Biochemist: The target is a tetratricopeptide repeat protein from an unclassified Methylocaldum, possibly just one domain of it.

Target sequence: DKLQRALALAQRFETATEPAFLDTLGWIYRQLGELTTARGLLEKAVAQAPEVPIFQYHLGMVYLQAGDKALAKERLEKAVRTEGDYIGREDAQRALSQFSGDSST

Starting binder: SAIAELAEELDELSPEDRKEFLSILANGGDYFIKLLEEGEDPEEALDEAFEKFKKKLEKSKLPPKWKEKGKEYKKELFKALIN

Structural biologist: Every structure and binding outcome here is computed rather than measured.

Biochemist: What does p.Ala7Gly/p.Glu37Asn do to the binder?

Structural biologist: It comes out ahead in the prediction and becomes the working design. In helix 1, Gly7 gives up most of alanine's contact with the target's Thr17 and Glu18. In helix 2, Asn37 hydrogen-bonds to the target's Gln31, where glutamate only rested against it. That pairing of amides may help, though neither change is isolated.

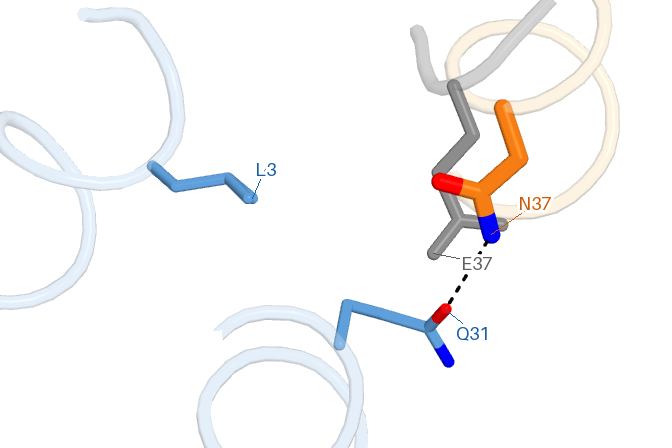
Close-up of p.Glu37Asn near the target's Leu3 and Gln31, with the old side chain gray, the new one orange and target residues blue. In every panel, a dashed line is a polar contact in that particular model; only those that persist from model to model count as bonds in the text.

Biochemist: How about p.Leu10Phe/p.Asn37Phe?

Structural biologist: It ranks about level, so the working design stays. Loop residue 10 touches the target's Pro19 either way. Phe37 trades the hydrogen bond for packing against the target's Gln31 and Leu32, which may compensate.

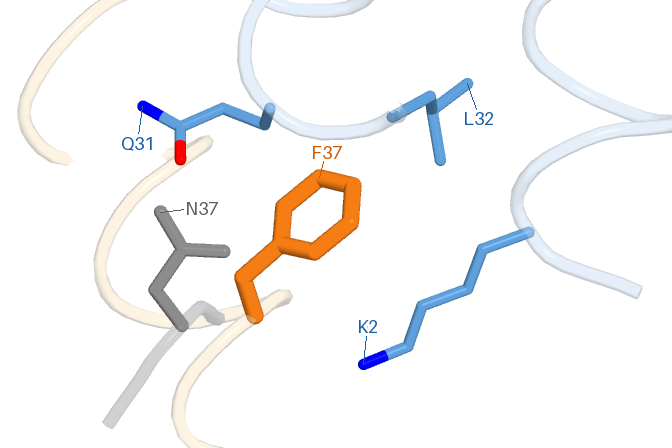
The p.Asn37Phe change beside the target's Lys2, Gln31 and Leu32.

Biochemist: And p.Lys19Asn/p.Tyr73Glu?

Structural biologist: That pair is predicted to bind worse. In helix 2, residue 19 shifts from the target's Glu51 to Val52. In helix 4, Tyr73 hydrogen-bonds to the target's Glu18 and Phe21 backbone, whereas glutamate finds no lasting partner. Removing a positive charge and adding a negative one probably suits these acidic loops poorly.

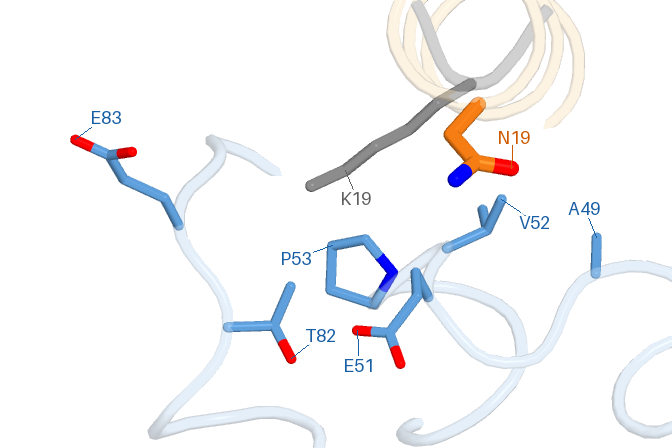
The p.Lys19Asn change among the target's Glu51, Val52 and Glu83.

Biochemist: What happens with p.Asp30Ser/p.Asn37Glu?

Structural biologist: The ranking is essentially unchanged, and neither is kept. In helix 2, Ser30 loses aspartate's hydrogen bonds to the target's Trp27 and His58, retaining contact with Ile87. Glu37 still hydrogen-bonds to the target's Gln31. Aspartate's bonds seem dispensable.

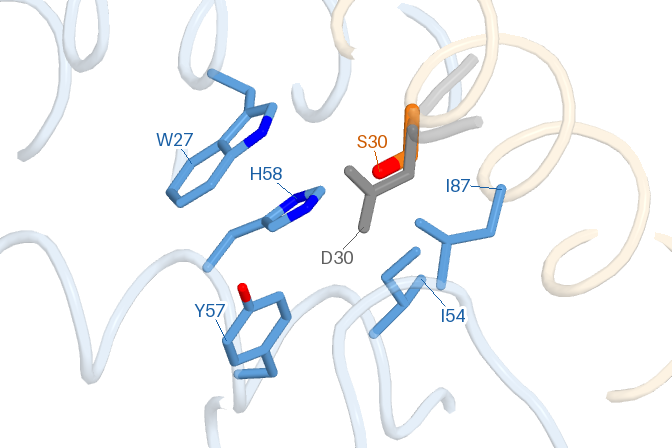
The p.Asp30Ser change with the target's Trp27, His58 and Ile87.

Biochemist: And p.Leu6Val/p.Asp30Ser?

Structural biologist: This variant ranks higher and is the new working design. Val6, in helix 1, meets the target's Glu18 as leucine does. Ser30 only grazes the target's Trp27, Ile54, His58 and Ile87. Taking a charge out of that largely hydrophobic patch could help, but the previous serine variant is level, and the contacts don't explain the gain.

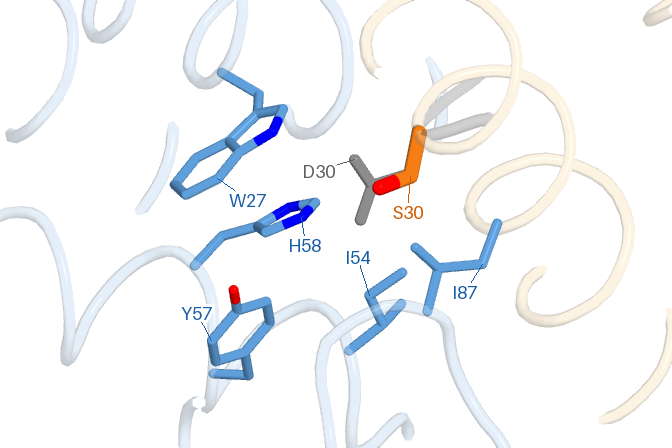
The p.Asp30Ser change facing the target's Trp27, Ile54, His58 and Ile87.

Biochemist: Where does p.Tyr73Asp/p.Leu81Met land?

Structural biologist: Behind the working design in the prediction. Asp73 touches the target's Phe21 but loses both of tyrosine's hydrogen bonds. Met81, late in helix 4, adds the target's Ala6 to leucine's contact with Ile28. I suspect the short, acidic residue at 73.

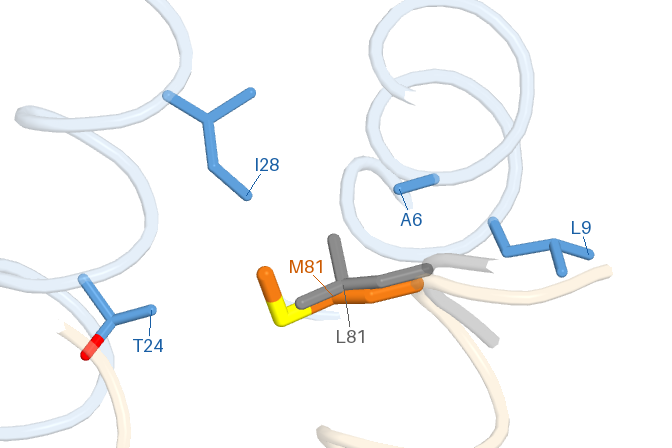
The p.Leu81Met change near the target's Ala6, Leu9 and Ile28.

Biochemist: What about p.Tyr73Leu/p.Leu77Lys?

Structural biologist: It ranks lower. Leu73 has no persistent hold on the target, so an uncharged replacement doesn't preserve tyrosine's contacts either. One turn along, Lys77 keeps leucine's contact with the target's Phe21 and adds Phe13, but brings a charge to a greasy surface.

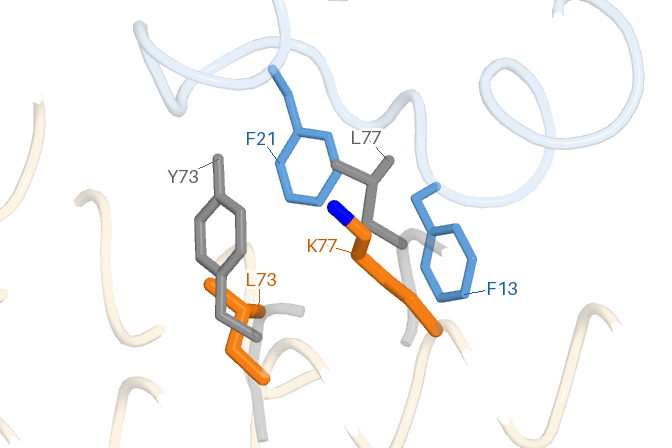
The p.Tyr73Leu/p.Leu77Lys changes by the target's Phe13 and Phe21, with the old binder overlaid on the new pose.

Biochemist: How does p.Ile3Tyr/p.Leu25Arg fare?

Structural biologist: Predicted binding is worse. Tyr3, in helix 1, reaches the target's Phe13 as well as Phe21. Arg25, in helix 2, stays against the target's Ala20 and forms a salt bridge with Glu18. However, the binder's Tyr73 loses both hydrogen bonds, perhaps because the larger newcomers disturb its seat.

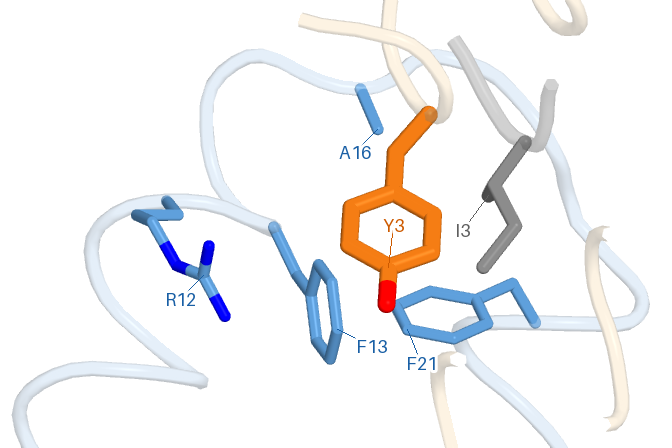
The p.Ile3Tyr change beside the target's Phe13 and Phe21.

Biochemist: And p.Tyr31Phe/p.Ile33Met, both in helix 2?

Structural biologist: They come out behind in the prediction. Residue 31 still lies against the target's Ile87, and residue 33 against its Trp27, Ile28 and Gln31. The binder's Leu81 slips off the target's Ile28, but otherwise the contacts offer little explanation.

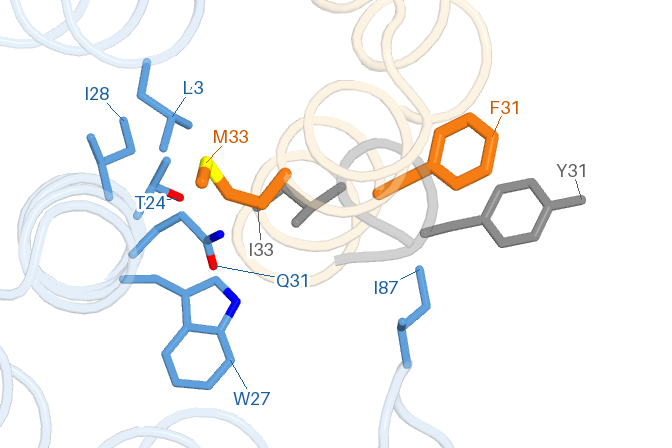
The p.Tyr31Phe/p.Ile33Met changes with the target's Trp27, Ile28, Gln31 and Ile87.

Biochemist: What comes of p.Ile3Glu/p.Leu22Met?

Structural biologist: A lower rank. Glu3 leaves the target's Phe21 and hydrogen-bonds to the backbone of its Thr17 and Glu18. Met22, in helix 2, adds the target's Phe55 to leucine's partners, Pro19 and Val52. The additions may not repay the lost hydrophobic contact, or the loss of binder Tyr73's bond to the Phe21 backbone.

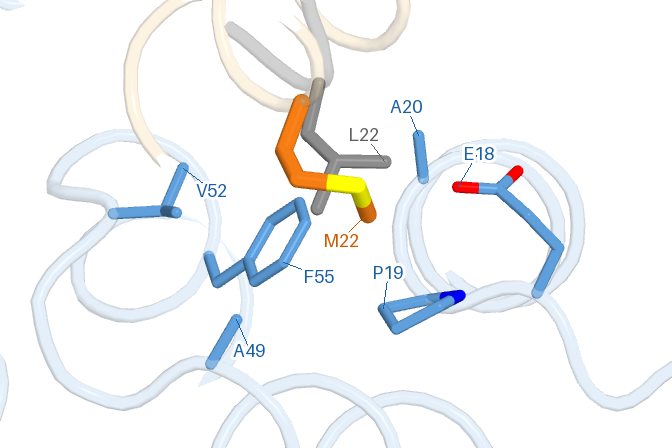
The p.Leu22Met change among the target's Pro19, Val52 and Phe55.

Biochemist: And p.Asn27Trp/p.Ser30Val?

Structural biologist: This one is predicted to bind worse. Asn27, in helix 2, touches the target's Tyr86 and hydrogen-bonds to its Ile87 backbone; tryptophan merely leans on Ile87. Val30 settles against the target's Ile54 and Ile87, yet several contacts elsewhere vanish. The extra bulk may unseat the helix.

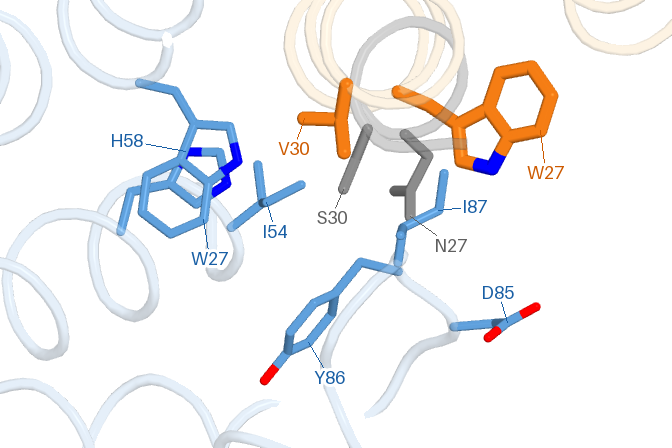
The p.Asn27Trp/p.Ser30Val changes near the target's Ile54, Tyr86 and Ile87.

Biochemist: What does p.Ile33Leu/p.Lys74Leu give?

Structural biologist: It comes out far ahead in the prediction and takes over as the working design. Leu33 keeps the target's Ile28 but drops Trp27 and Gln31. In helix 4, Lys74 only brushes the target's Thr24, and leucine makes no consistent contact. The binder's Ser1 and Glu76 gain the target's Phe13, while Tyr73 lets go of the target's Glu18. These contacts hardly explain so large a gain. Leucine favors helices and might steady the binder, but neither change can be credited alone.

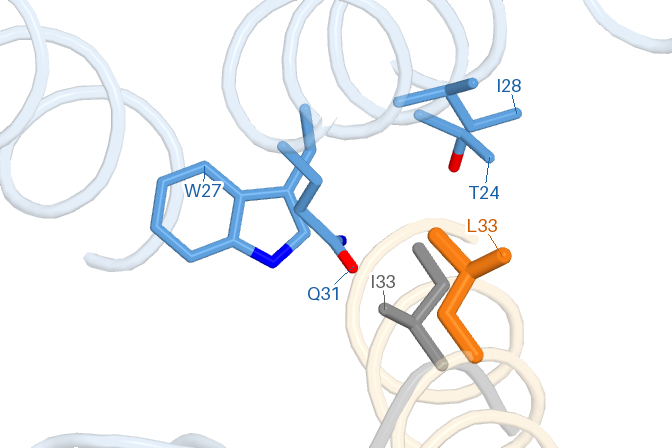
The p.Ile33Leu change beside the target's Trp27, Ile28 and Gln31.

Biochemist: How about p.Ile3Ala/p.Leu77Phe?

Structural biologist: It ranks below the working design. Ile3 now spans the target's Phe13 and Phe21, whereas alanine reaches only Phe13. Phe77 adds the target's Leu9 to leucine's contacts with Phe21 and Thr24. Thinner cover over the aromatic pair may be the cost, and the binder's Lys19 also loses a hydrogen bond to the target's Glu83 backbone.

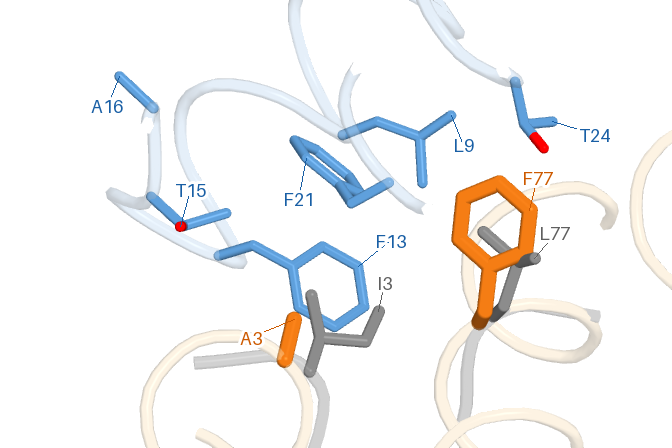
The p.Ile3Ala/p.Leu77Phe changes around the target's Leu9, Phe13 and Phe21.

Biochemist: And p.Leu22Met/p.Tyr73Lys?

Structural biologist: The prediction puts it behind. Met22 keeps leucine's partners and adds the target's Ala49. Lys73 forms a salt bridge with the target's Glu18 but loses the bond to its Phe21 backbone, and the binder's Ile3 leaves both phenylalanines. That aromatic patch seems to matter more than the charge pair.

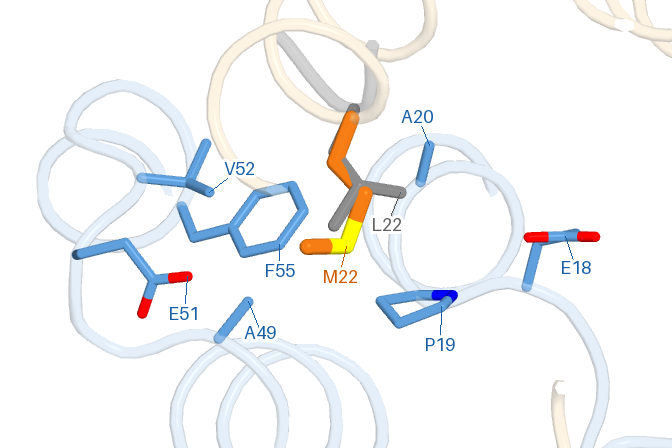
The p.Leu22Met change near the target's Pro19, Ala49 and Val52.

Biochemist: What about p.Arg18Phe/p.Leu22Lys, in helix 2?

Structural biologist: It is predicted to bind worse. Arg18 scarcely reaches the target's Glu51, while phenylalanine rests on its Ala49. Lys22 keeps the target's Pro19 but abandons Val52 for a salt bridge with Glu18, plausibly a poor trade for leucine's nonpolar fit.

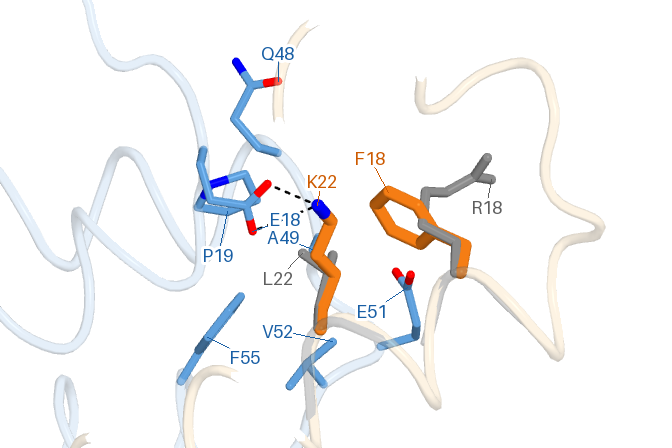
The p.Arg18Phe/p.Leu22Lys changes with the target's Glu18, Pro19, Ala49 and Val52.

Biochemist: And p.Ile3Met/p.Asn27Trp?

Structural biologist: It ranks far lower. Met3 still touches both target phenylalanines, but Trp27 again forfeits asparagine's hold on the target's Tyr86 and Ile87 backbone. The binder's Ser1, Lys19 and Glu76 also lose contacts. Both tryptophan variants fall behind, which points to position 27 without proving it.

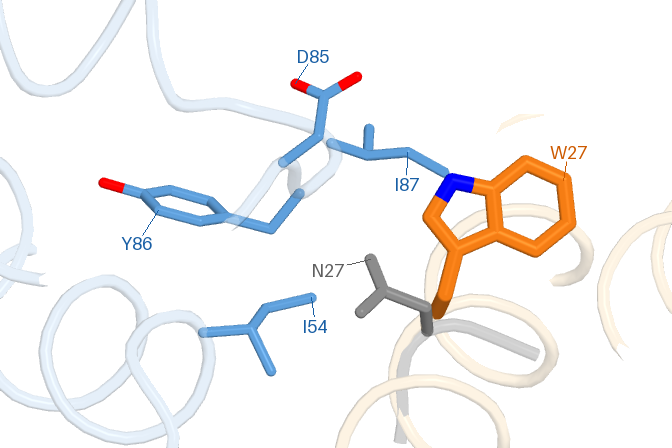
The p.Asn27Trp change beside the target's Asp85, Tyr86 and Ile87.

Biochemist: Which design is best overall?

Structural biologist: The one carrying p.Leu6Val/p.Ala7Gly/p.Asp30Ser/p.Ile33Leu/p.Glu37Asn/p.Lys74Leu. It ranks far above the start, with a confidently predicted interface.

Final binder: SAIAEVGEELDELSPEDRKEFLSILANGGSYFLKLLNEGEDPEEALDEAFEKFKKKLEKSKLPPKWKEKGKEYLKELFKALIN

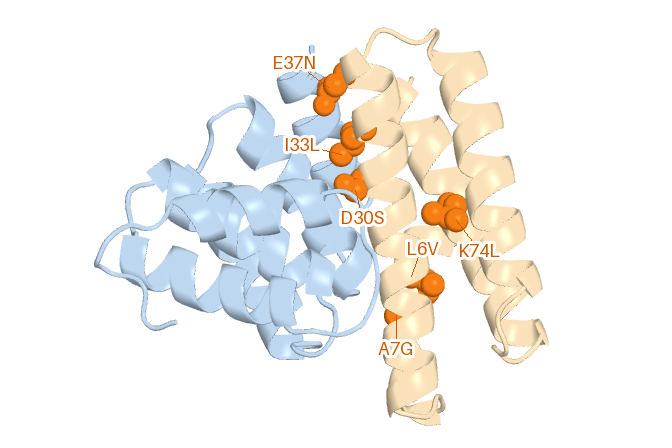
The final complex, with the target pale blue, the binder pale orange and side chains that differ from the start as orange spheres.

Biochemist: So what does this target want?

Structural biologist: The predictions favor medium-sized hydrophobic side chains on its nonpolar patches: binder Ile3 and Leu77 at the target's Phe21, Leu22 at Pro19 and Val52, Leu25 at Ala20, Leu33 at Ile28, and Leu81 at Leu9. They also favor hydrogen bonds to the target's backbone, from binder Tyr73 to Phe21, Asn27 to Ile87, and Lys19 to Glu83. A small serine suffices at binder position 30, while 37 tolerates varied chemistry.

Changes come in pairs, so individual preferences are inferences. Still, the predictions discourage replacing the binder's Tyr73 or Ile3, putting tryptophan at 27, or adding charges at 22, 25 or 77. Every variant with a new salt bridge to the target's Glu18 ranks lower, so extra contacts alone are a poor guide.